Engineer: The target is a 2'-5' RNA ligase from the Rhizobium/Agrobacterium group: MQANRGQLLLSGSDDWPAQRGGSSRSASTLMFVLRPPKDLRLRMHQEAERHGQDQAAGSACPAHLLHLSLLSLGRFDAPPKAIIARAKAAAASIEARPIPITLDSSGFLGGKRQLALYPAKGNQRIVQFGEILGRSLRHHNLPGLVEKQPTPHVTVIHDSGTGDPMSIERNYAWIAGEFTLVFSHHEEARQEEIGRWSLDPKAPPYAAPAEQLRMAV

The starting design is a 69-residue minibinder: MSEEAKKRSKLAKTFHNEAMQMLNRANKGDKKAKKALKETKALYKKFKGGMSYEEAKERLSKIVKEASK

Backbone model:
């Protein structure tokens, strides 16, 4: 199903996989992300470390790797130059407003492999931006198979296995003024920045939400 | 969310990932990957049009395997 099925966003997310001995084909991910501000990333990391120590569970995601994944372009052994060139052109053509982010919930993803923070309320702007990005990628000659990511989230602990998600601080808010294309080197715990684009407060507003459509009918 | 909807969503992601791998190889001159990309895009349209999860998964696996020879 195309973009109209994006409401099932929590299932199947593996944005930060714990990969030991994986094939070279699965070693790195090319993806568009939003990065929390540095101060929030530090606080998220500190809380994840405290939670992991208190619950004897998992590994806190390093602060510099914390992100909200918008859309994955796939997994590659090395940066795919021609795909990156098209992705950069698609990103540069986008005119969209900054995205308000409010994380207010915690939960497991991938069974219990990941503990994530997510916006249970008011995630429509993030989803709408992901749809804009996906359309731009298709218009810039990437295969029409680019799927938007599941429910927006920030993974804070890997290999969690146990622990009570309710015991971690989960309330964070910021406004994303830019989005970034990264090549994430999972085995090196490093995100290589490929490109960065600003969002414009004067850009056209986001389209009416689905709730408004139901009221109009 | 139904179990079938989860499976179809996961397969759609697999289609995307395989297509991007094929495109990357085709951009480097791999003719088998170029052919596989065309076949994958055509199969994806059939999958979106209602082809069963099991049939789509099987056909995609065959395309990927042939492109790897």
């Amino acid at each position: 199903m195309q973009a109209n099925r994006g409401q099932l966003l929590l299932s199947g997310s593996d944005d930060w996989p714990a990969q030991r001995g994986g094939s070279s084909r699965s070693a790195s991910t090319l993806m568009f992300v939003l990065r929390p501000p540095k101060d929030l990333r530090l606080r998220m990391h500190q809380e994840a470390e405290r939670h992991g120590q208190d619950q004897a569970a998992g590994s806190a995601c390093p602060a510099h790797l914390l992100h909200l994944s918008l859309l994955s372009l796939g997994r590659f052994d090395a940066p795919p130059k021609a795909i990156i060139a098209r992705a950069k052109a698609a990103a540069a053509s986008i005119e969209a407003r900054p995205i308000p982010i409010t994380l207010d919930s915690s939960g497991f993803l991938g069974g219990k492999r990941q503990l994530a923070l997510y916006p249970a309320k008011g995630n429509q702007r993030i989803v709408q931006f992901g749809e804009i990005l996906g359309r731009s990628l298709r218009h810039h000659n990437l295969p029409g198979l680019v799927e938007k990511q599941p429910t927006p989230h920030v993974t804070v602990i890997h290999d969690s296995g146990t622990g009570d998600p309710m015991s971690i601080e989960r309330n964070y808010a910021w406004i994303a003024g830019e989005f970034t294309l990264v090549f994430s080197h999972h085995e090196e715990a490093r995100q290589e920045e490929i490109g960065r684009w600003s969002l414009d407060p004067k850009a056209p507003p986001y389209a009416a939400p689905a709730e408004q459509l139901r009221m109009a009918v | 969310m139904s179990e079938e909807a989860k499976k179809r969503s996961k397969l759609a992601k697999t289609f995307h990932n395989e297509a991007m791998q094929m495109l990357n190889r085709a951009n480097k001159g791999d003719k088998k990957a170029k052919k596989a990309l065309k076949e994958t895009k055509a199969l994806y349209k059939k999958f979106k049009g209602g082809m069963s999860y099991e049939e789509a998964k099987e056909r995609l696996s065959k395309i990927v395997k042939e492109a790897s020879k």

Where does it sit?

Analyst: Every structure and binding effect here is computed, and none is measured. Binder helix 1 supplies most of the starting interface. Its A19, M20 and L23 cover a hydrophobic patch formed by target L73, I83, P143 and L145. Binder H16 and Q21 hydrogen-bond to the target's backbone, while N24 and N27 rest on target F76 and A82, respectively. From helix 2, binder Y44 reaches target L145.

Engineer: With that design as the reference, does M1F leave binding intact?

Analyst: Yes, predicted binding is essentially untouched. The methionine, in the binder's terminal loop, only grazes target L8. The pose shifts and phenylalanine finds no lasting contact, so there seems little to lose or gain. The reference stays.

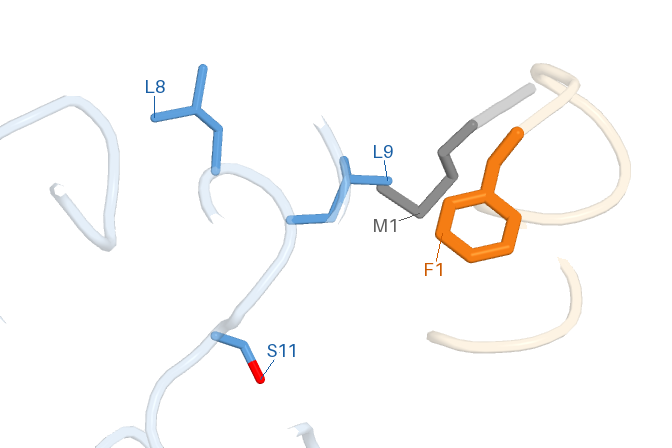
M1F near target L8, L9 and S11, with the old side chain gray, the new one orange and target residues blue. In every panel, a dashed line is a polar contact in that particular model; the text goes by what most predictions agree on, which may be fewer bonds.

Engineer: If N17Q were the only difference, would binding remain the same?

Analyst: No, it is predicted to increase. On helix 1, asparagine just brushes target G74. In a shifted pose, glutamine packs against target G74 and R75 and hydrogen-bonds to the R75 backbone. Its extra methylene probably gives the amide the reach to meet this strand. This variant becomes the reference.

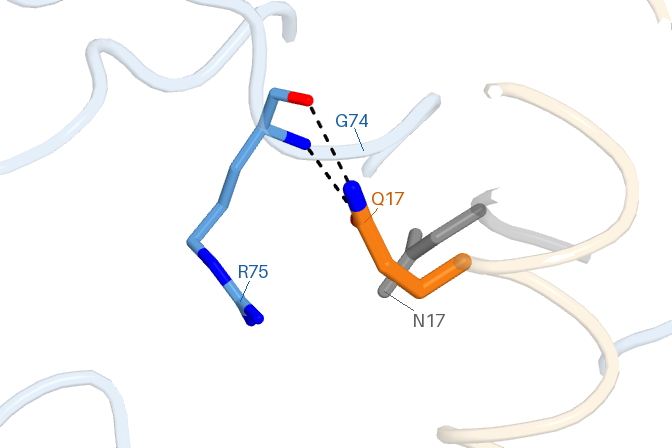
N17Q beside target G74 and R75.

Engineer: Explain what N24H does to binding.

Analyst: It severely impairs predicted binding. The asparagine on helix 1 lies against target F76. A bulkier imidazole may fit badly there, but the variant has no reliable pose to confirm that. N24 stays.

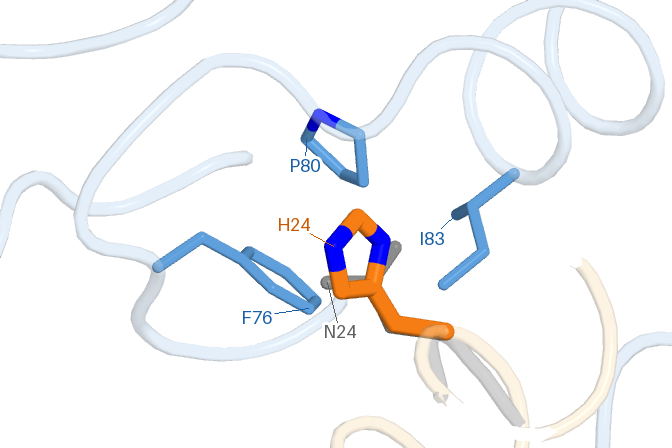
N24H laid onto the reference pose, with target F76, P80 and I83.

Engineer: Does K48N improve binding, or is it a liability?

Analyst: It's a predicted liability. The lysine on helix 2 forms a salt bridge with target E147, which short, neutral asparagine cannot make. That plausibly explains the loss, though the variant's placement is uncertain. K48 stays.

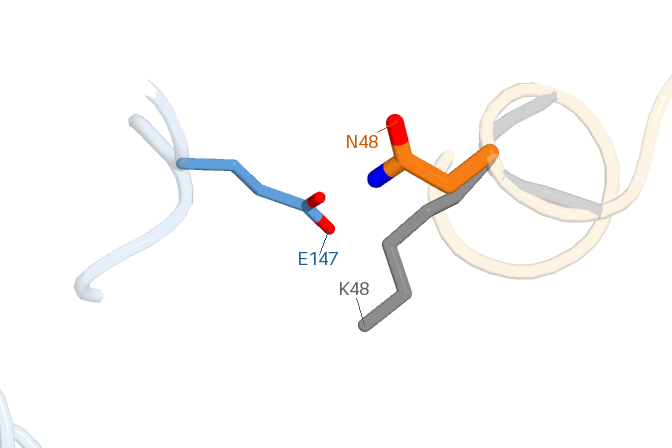
K48N laid onto the reference pose, with target E147.

Engineer: Would H16Q/N27D/V64Y be a gain or a loss?

Analyst: A large predicted gain, with a shifted pose. On helix 1, H16 hydrogen-bonds to the backbone of target S72, whereas glutamine bonds to the backbone of target P143 and L145. Binder D27 keeps the asparagine's contact with target A82 and adds a salt bridge to R86. Position 64, on helix 3, has no stable target contact as either residue. The new polar contacts are plausible causes, but no change can be credited alone. All three enter the reference.

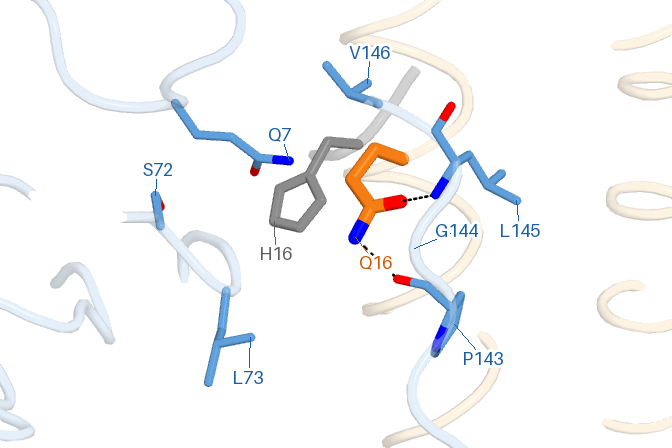
H16Q with target residues including S72, L73, P143, L145 and V146.

Engineer: Does K13M/L23N/Y44M leave binding intact?

Analyst: No, predicted binding falls sharply, and the variant is dropped. In the reference, binder K13 touches target R5, binder L23 nestles among target I83, R86 and P143, and binder Y44 holds target L145. A polar asparagine may suit the leucine's largely hydrophobic site poorly, but with simultaneous changes and no trustworthy pose, the cause stays open.

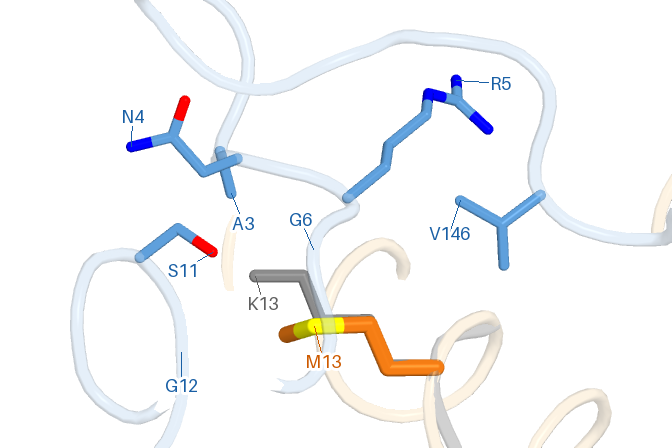
K13M laid onto the reference pose, with target residues including R5 and V146.

Engineer: If S9I were the only difference, would binding remain the same?

Analyst: No, it is expected to increase. Serine, on helix 1, has no steady partner, and isoleucine only skims target K148, which explains little. However, the pose shifts: binder K13 now meets target W16, and binder Y64 packs against target R20 and bonds to its backbone. The benefit may therefore be indirect. I9 joins the reference.

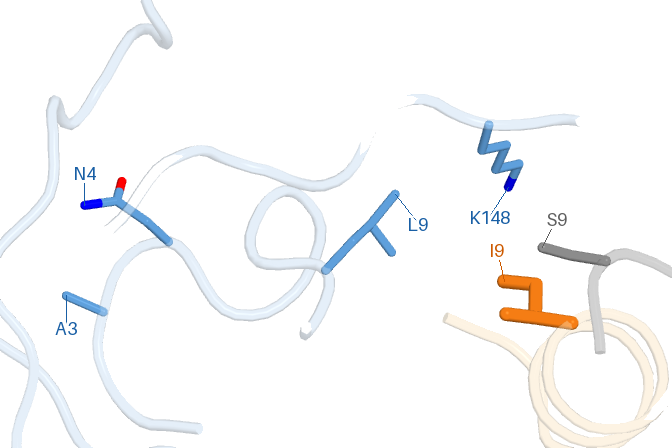
S9I with target A3, N4, L9 and K148.

Engineer: What does L37F do to binding?

Analyst: It impairs modelled binding. On helix 2, leucine hardly reaches target P143. Phenylalanine packs against it, but binder K41 loses its own contact with that proline. The ring may simply displace a useful neighbor. L37 stays.

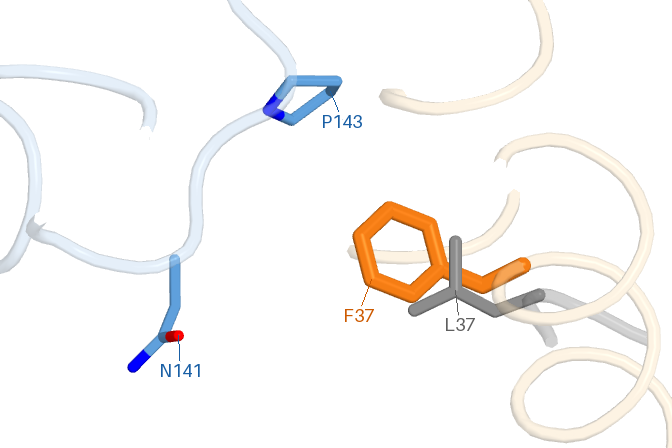
L37F beside target N141 and P143.

Engineer: Is Y44I an improvement or a liability?

Analyst: A liability in the prediction. Tyrosine lies against target L145 and hydrogen-bonds to its backbone, while the shorter, branched isoleucine makes no lasting contact, probably for lack of reach. Binder Y64 also loses hold of target R20, although binder Q16 gains a bond to the target S72 backbone. Y44 stays.

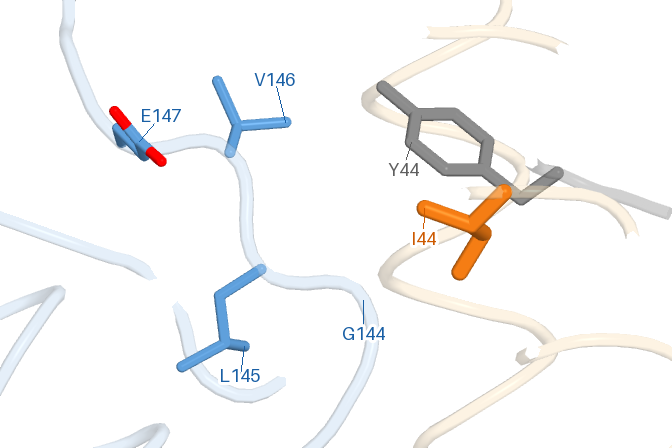
Y44I with target G144, L145, V146 and E147.

Engineer: Would Y44F be a gain or a loss?

Analyst: Neither, as predicted binding is about the same. Phenylalanine gives up the hydrogen bond but still packs against target L145. Set beside the isoleucine result, this suggests that the aromatic ring matters more than the hydroxyl. The reference keeps tyrosine.

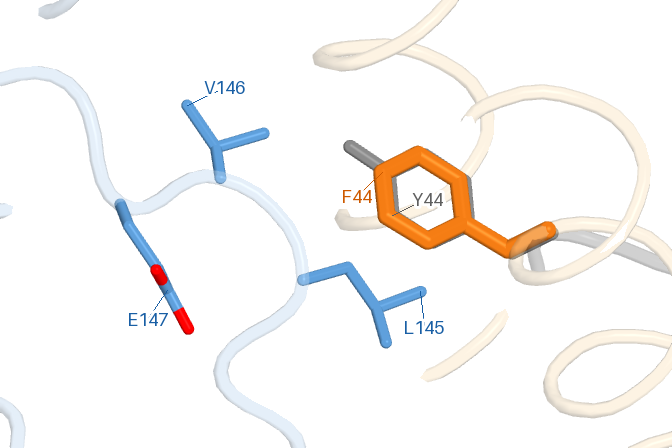
Y44F with target L145, V146 and E147.

Engineer: Does Q17Y leave binding intact?

Analyst: No, it greatly weakens predicted binding. Tyrosine lies against target W16 and R75 but lacks glutamine's bond to the R75 backbone. Binder N24 gains contact with target I83, while binder K41 leaves target P143. Aromatic bulk apparently cannot replace a well-placed amide, and Q17 stays.

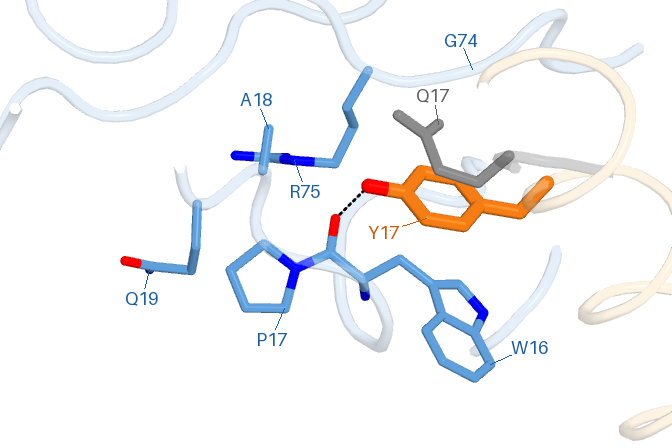
Q17Y with target residues including W16, G74 and R75.

Engineer: If the reversion Q17N were the only difference, would binding remain the same?

Analyst: No, it is predicted to decrease. Asparagine does bond to the target R75 backbone here, but the packing against R75 is gone. Binder M20 also loses target F76, though binder N24 picks up target I83. Glutamine is retained, and its advantage seems to be that it can bond and pack at once.

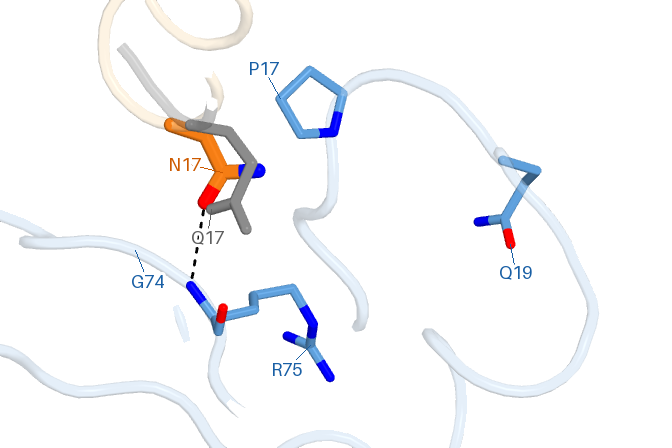
Q17N with target P17, Q19, G74 and R75.

Engineer: Explain what D27A/L37F/Y44P does.

Analyst: It badly impairs computed binding, leaving no dependable pose. Alanine cannot form the salt bridge to target R86, and proline removes the ring from target L145 and may distort binder helix 2. L37F is already unfavorable alone. Each could contribute, and none is kept.

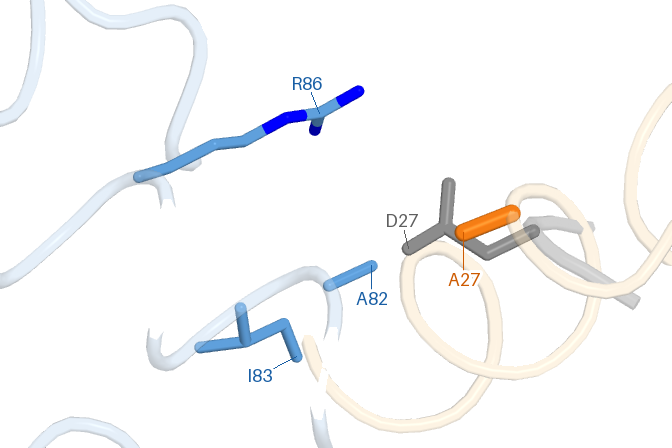
D27A with target A82, I83 and R86.

Engineer: Does F15W/M20F/Y64H improve binding, or is it a liability?

Analyst: It's a major predicted liability. On helix 1, tryptophan makes fuller contact with target L145 than binder F15 does, and phenylalanine at 20 trades target F76 for L142. Histidine at 64 loses the tyrosine's hold on the target's R20 to G22 loop. The pose shifts, separating binder Q17 from target R75 and binder K41 from target P143. The larger rings may unseat the helix, but their effect cannot be told apart from that of Y64H. The reference stands.

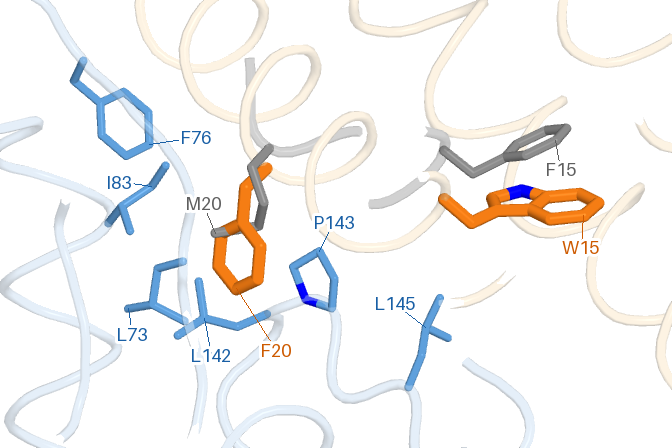
M20F and F15W with target L73, F76, I83, L142, P143 and L145.

Engineer: Would Q16V/Q21S/K57Y be a gain or a loss?

Analyst: A large predicted loss, so it is set aside. Valine has no amide to bond with the backbone of target P143 and L145. Serine may be too short to replace binder Q21, which bonds to target Q19 and the R75 backbone. Binder K57, on helix 3, merely grazes target R20. Losing the glutamines is a likely cause, but there is no reliable pose to check.

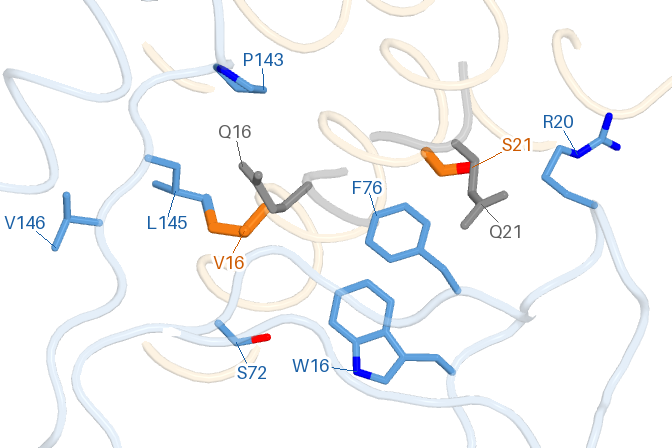
Q16V and Q21S with target residues including W16, F76, P143 and L145.

Engineer: Does L23E/D27E/K48Y leave binding intact?

Analyst: No, modelled binding is far weaker, and the pose is unresolved. Glutamate at 23 would put a charge beside the hydrophobic target I83 and P143. At 27 it keeps the charge but lengthens the partner of target R86. Tyrosine at 48 removes a positive charge near target E147, a contact that is now only marginal. Their shares of the loss are unknown, and none carries forward.

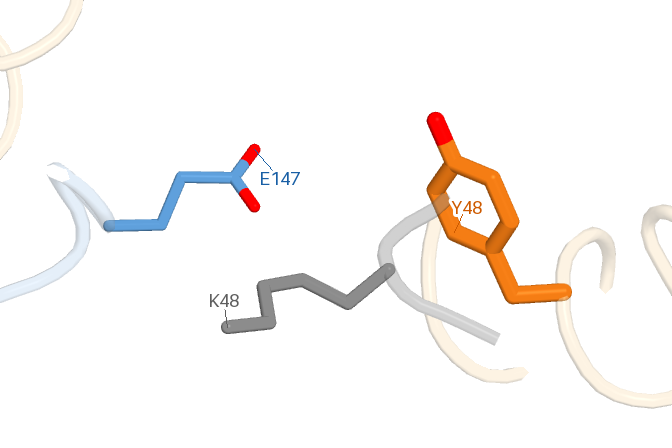
K48Y laid onto the reference pose, with target E147.

Engineer: If M1Q/Q17D/M20D were the only changes, would binding remain the same?

Analyst: No, it is predicted to drop steeply. In the reference, binder M1 touches target L9, binder Q17 holds target R75, and binder M20 sits among target L73, F76, I83 and P143. Burying aspartate in that hydrophobic cluster is probably costly, and aspartate at 17 cannot donate a side-chain hydrogen bond. These are inferences, since the variant cannot be placed with confidence. It is dropped.

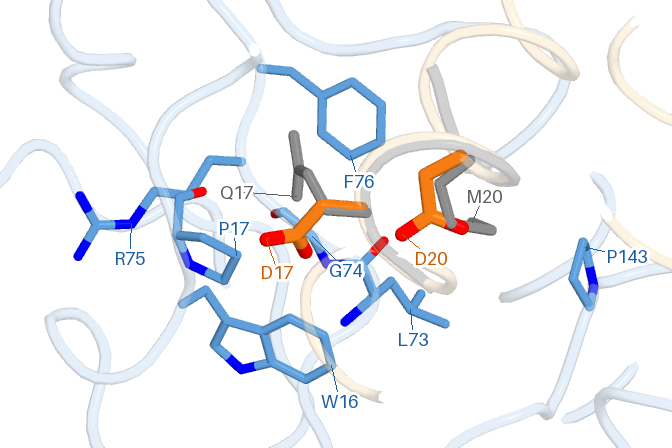
M20D and Q17D laid onto the reference pose, with target residues including L73, R75, F76 and P143.

Engineer: What does Q16A do to binding?

Analyst: It strongly impairs predicted binding. Glutamine packs against target W16 and bonds to the backbone of target P143 and L145, whereas alanine only rests on L145. As the pose shifts, binder K13 and Q17 lose their packing on target W16 and R75. New contacts from binder A12 and N24 to target E147 and I83 evidently do not compensate. Q16 appears to anchor the helix, and it stays.

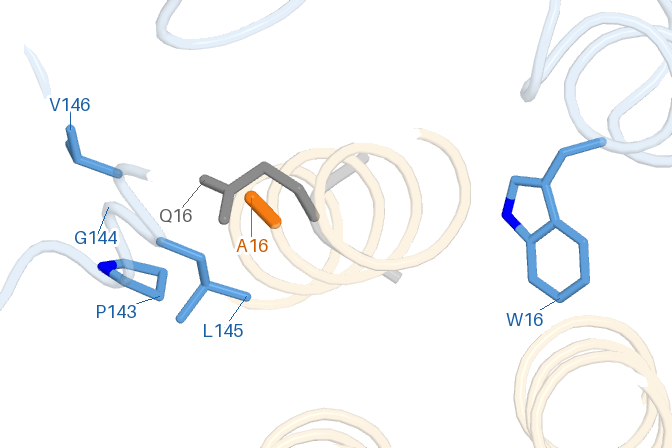
Q16A with target W16, P143, G144, L145 and V146.

Engineer: Which design is best overall?

Analyst: The one carrying S9I/H16Q/N17Q/N27D/V64Y, which has a confidently modelled interface and is predicted to bind far better than the start: MSEEAKKRIKLAKTFQQEAMQMLNRADKGDKKAKKALKETKALYKKFKGGMSYEEAKERLSKIYKEASK

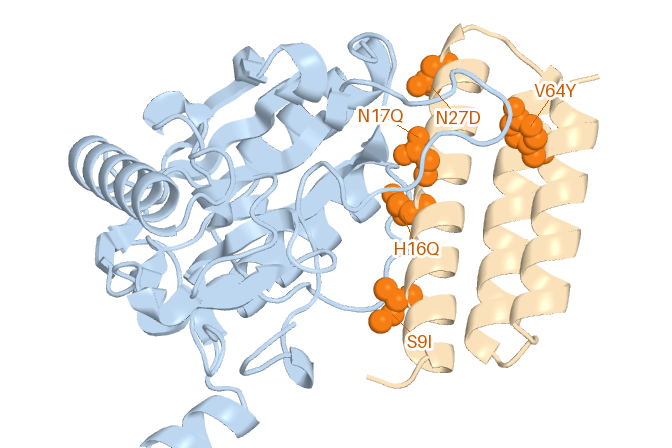
The final complex, with the target pale blue, the binder pale orange and side chains that differ from the start as orange spheres.

Engineer: So what does this target want from a binder?

Analyst: The predictions favor a helix with a hydrophobic center and amides that reach the target's backbone. The clearest evidence is for glutamine at binder 16, facing the target's P143 to L145 loop, and at 17, facing target R75. Single changes also favor asparagine over histidine at 24, an aromatic ring at 44, lysine at 48 and, perhaps indirectly, isoleucine at 9.

Support for other positions comes from contacts and combined changes, so it is less certain. It points to binder M20 and L23 on the hydrophobic patch, Q21 bonding to target Q19 and R75, D27 opposite target R86, and Y64 along the target's R20 loop.

The predictions disfavor rings at binder 17, 24 and 37, shorter side chains at 16 and 17, and probably polar or charged residues at 20 and 23. A new contact can come at the expense of existing ones, so each change is best judged across the whole interface.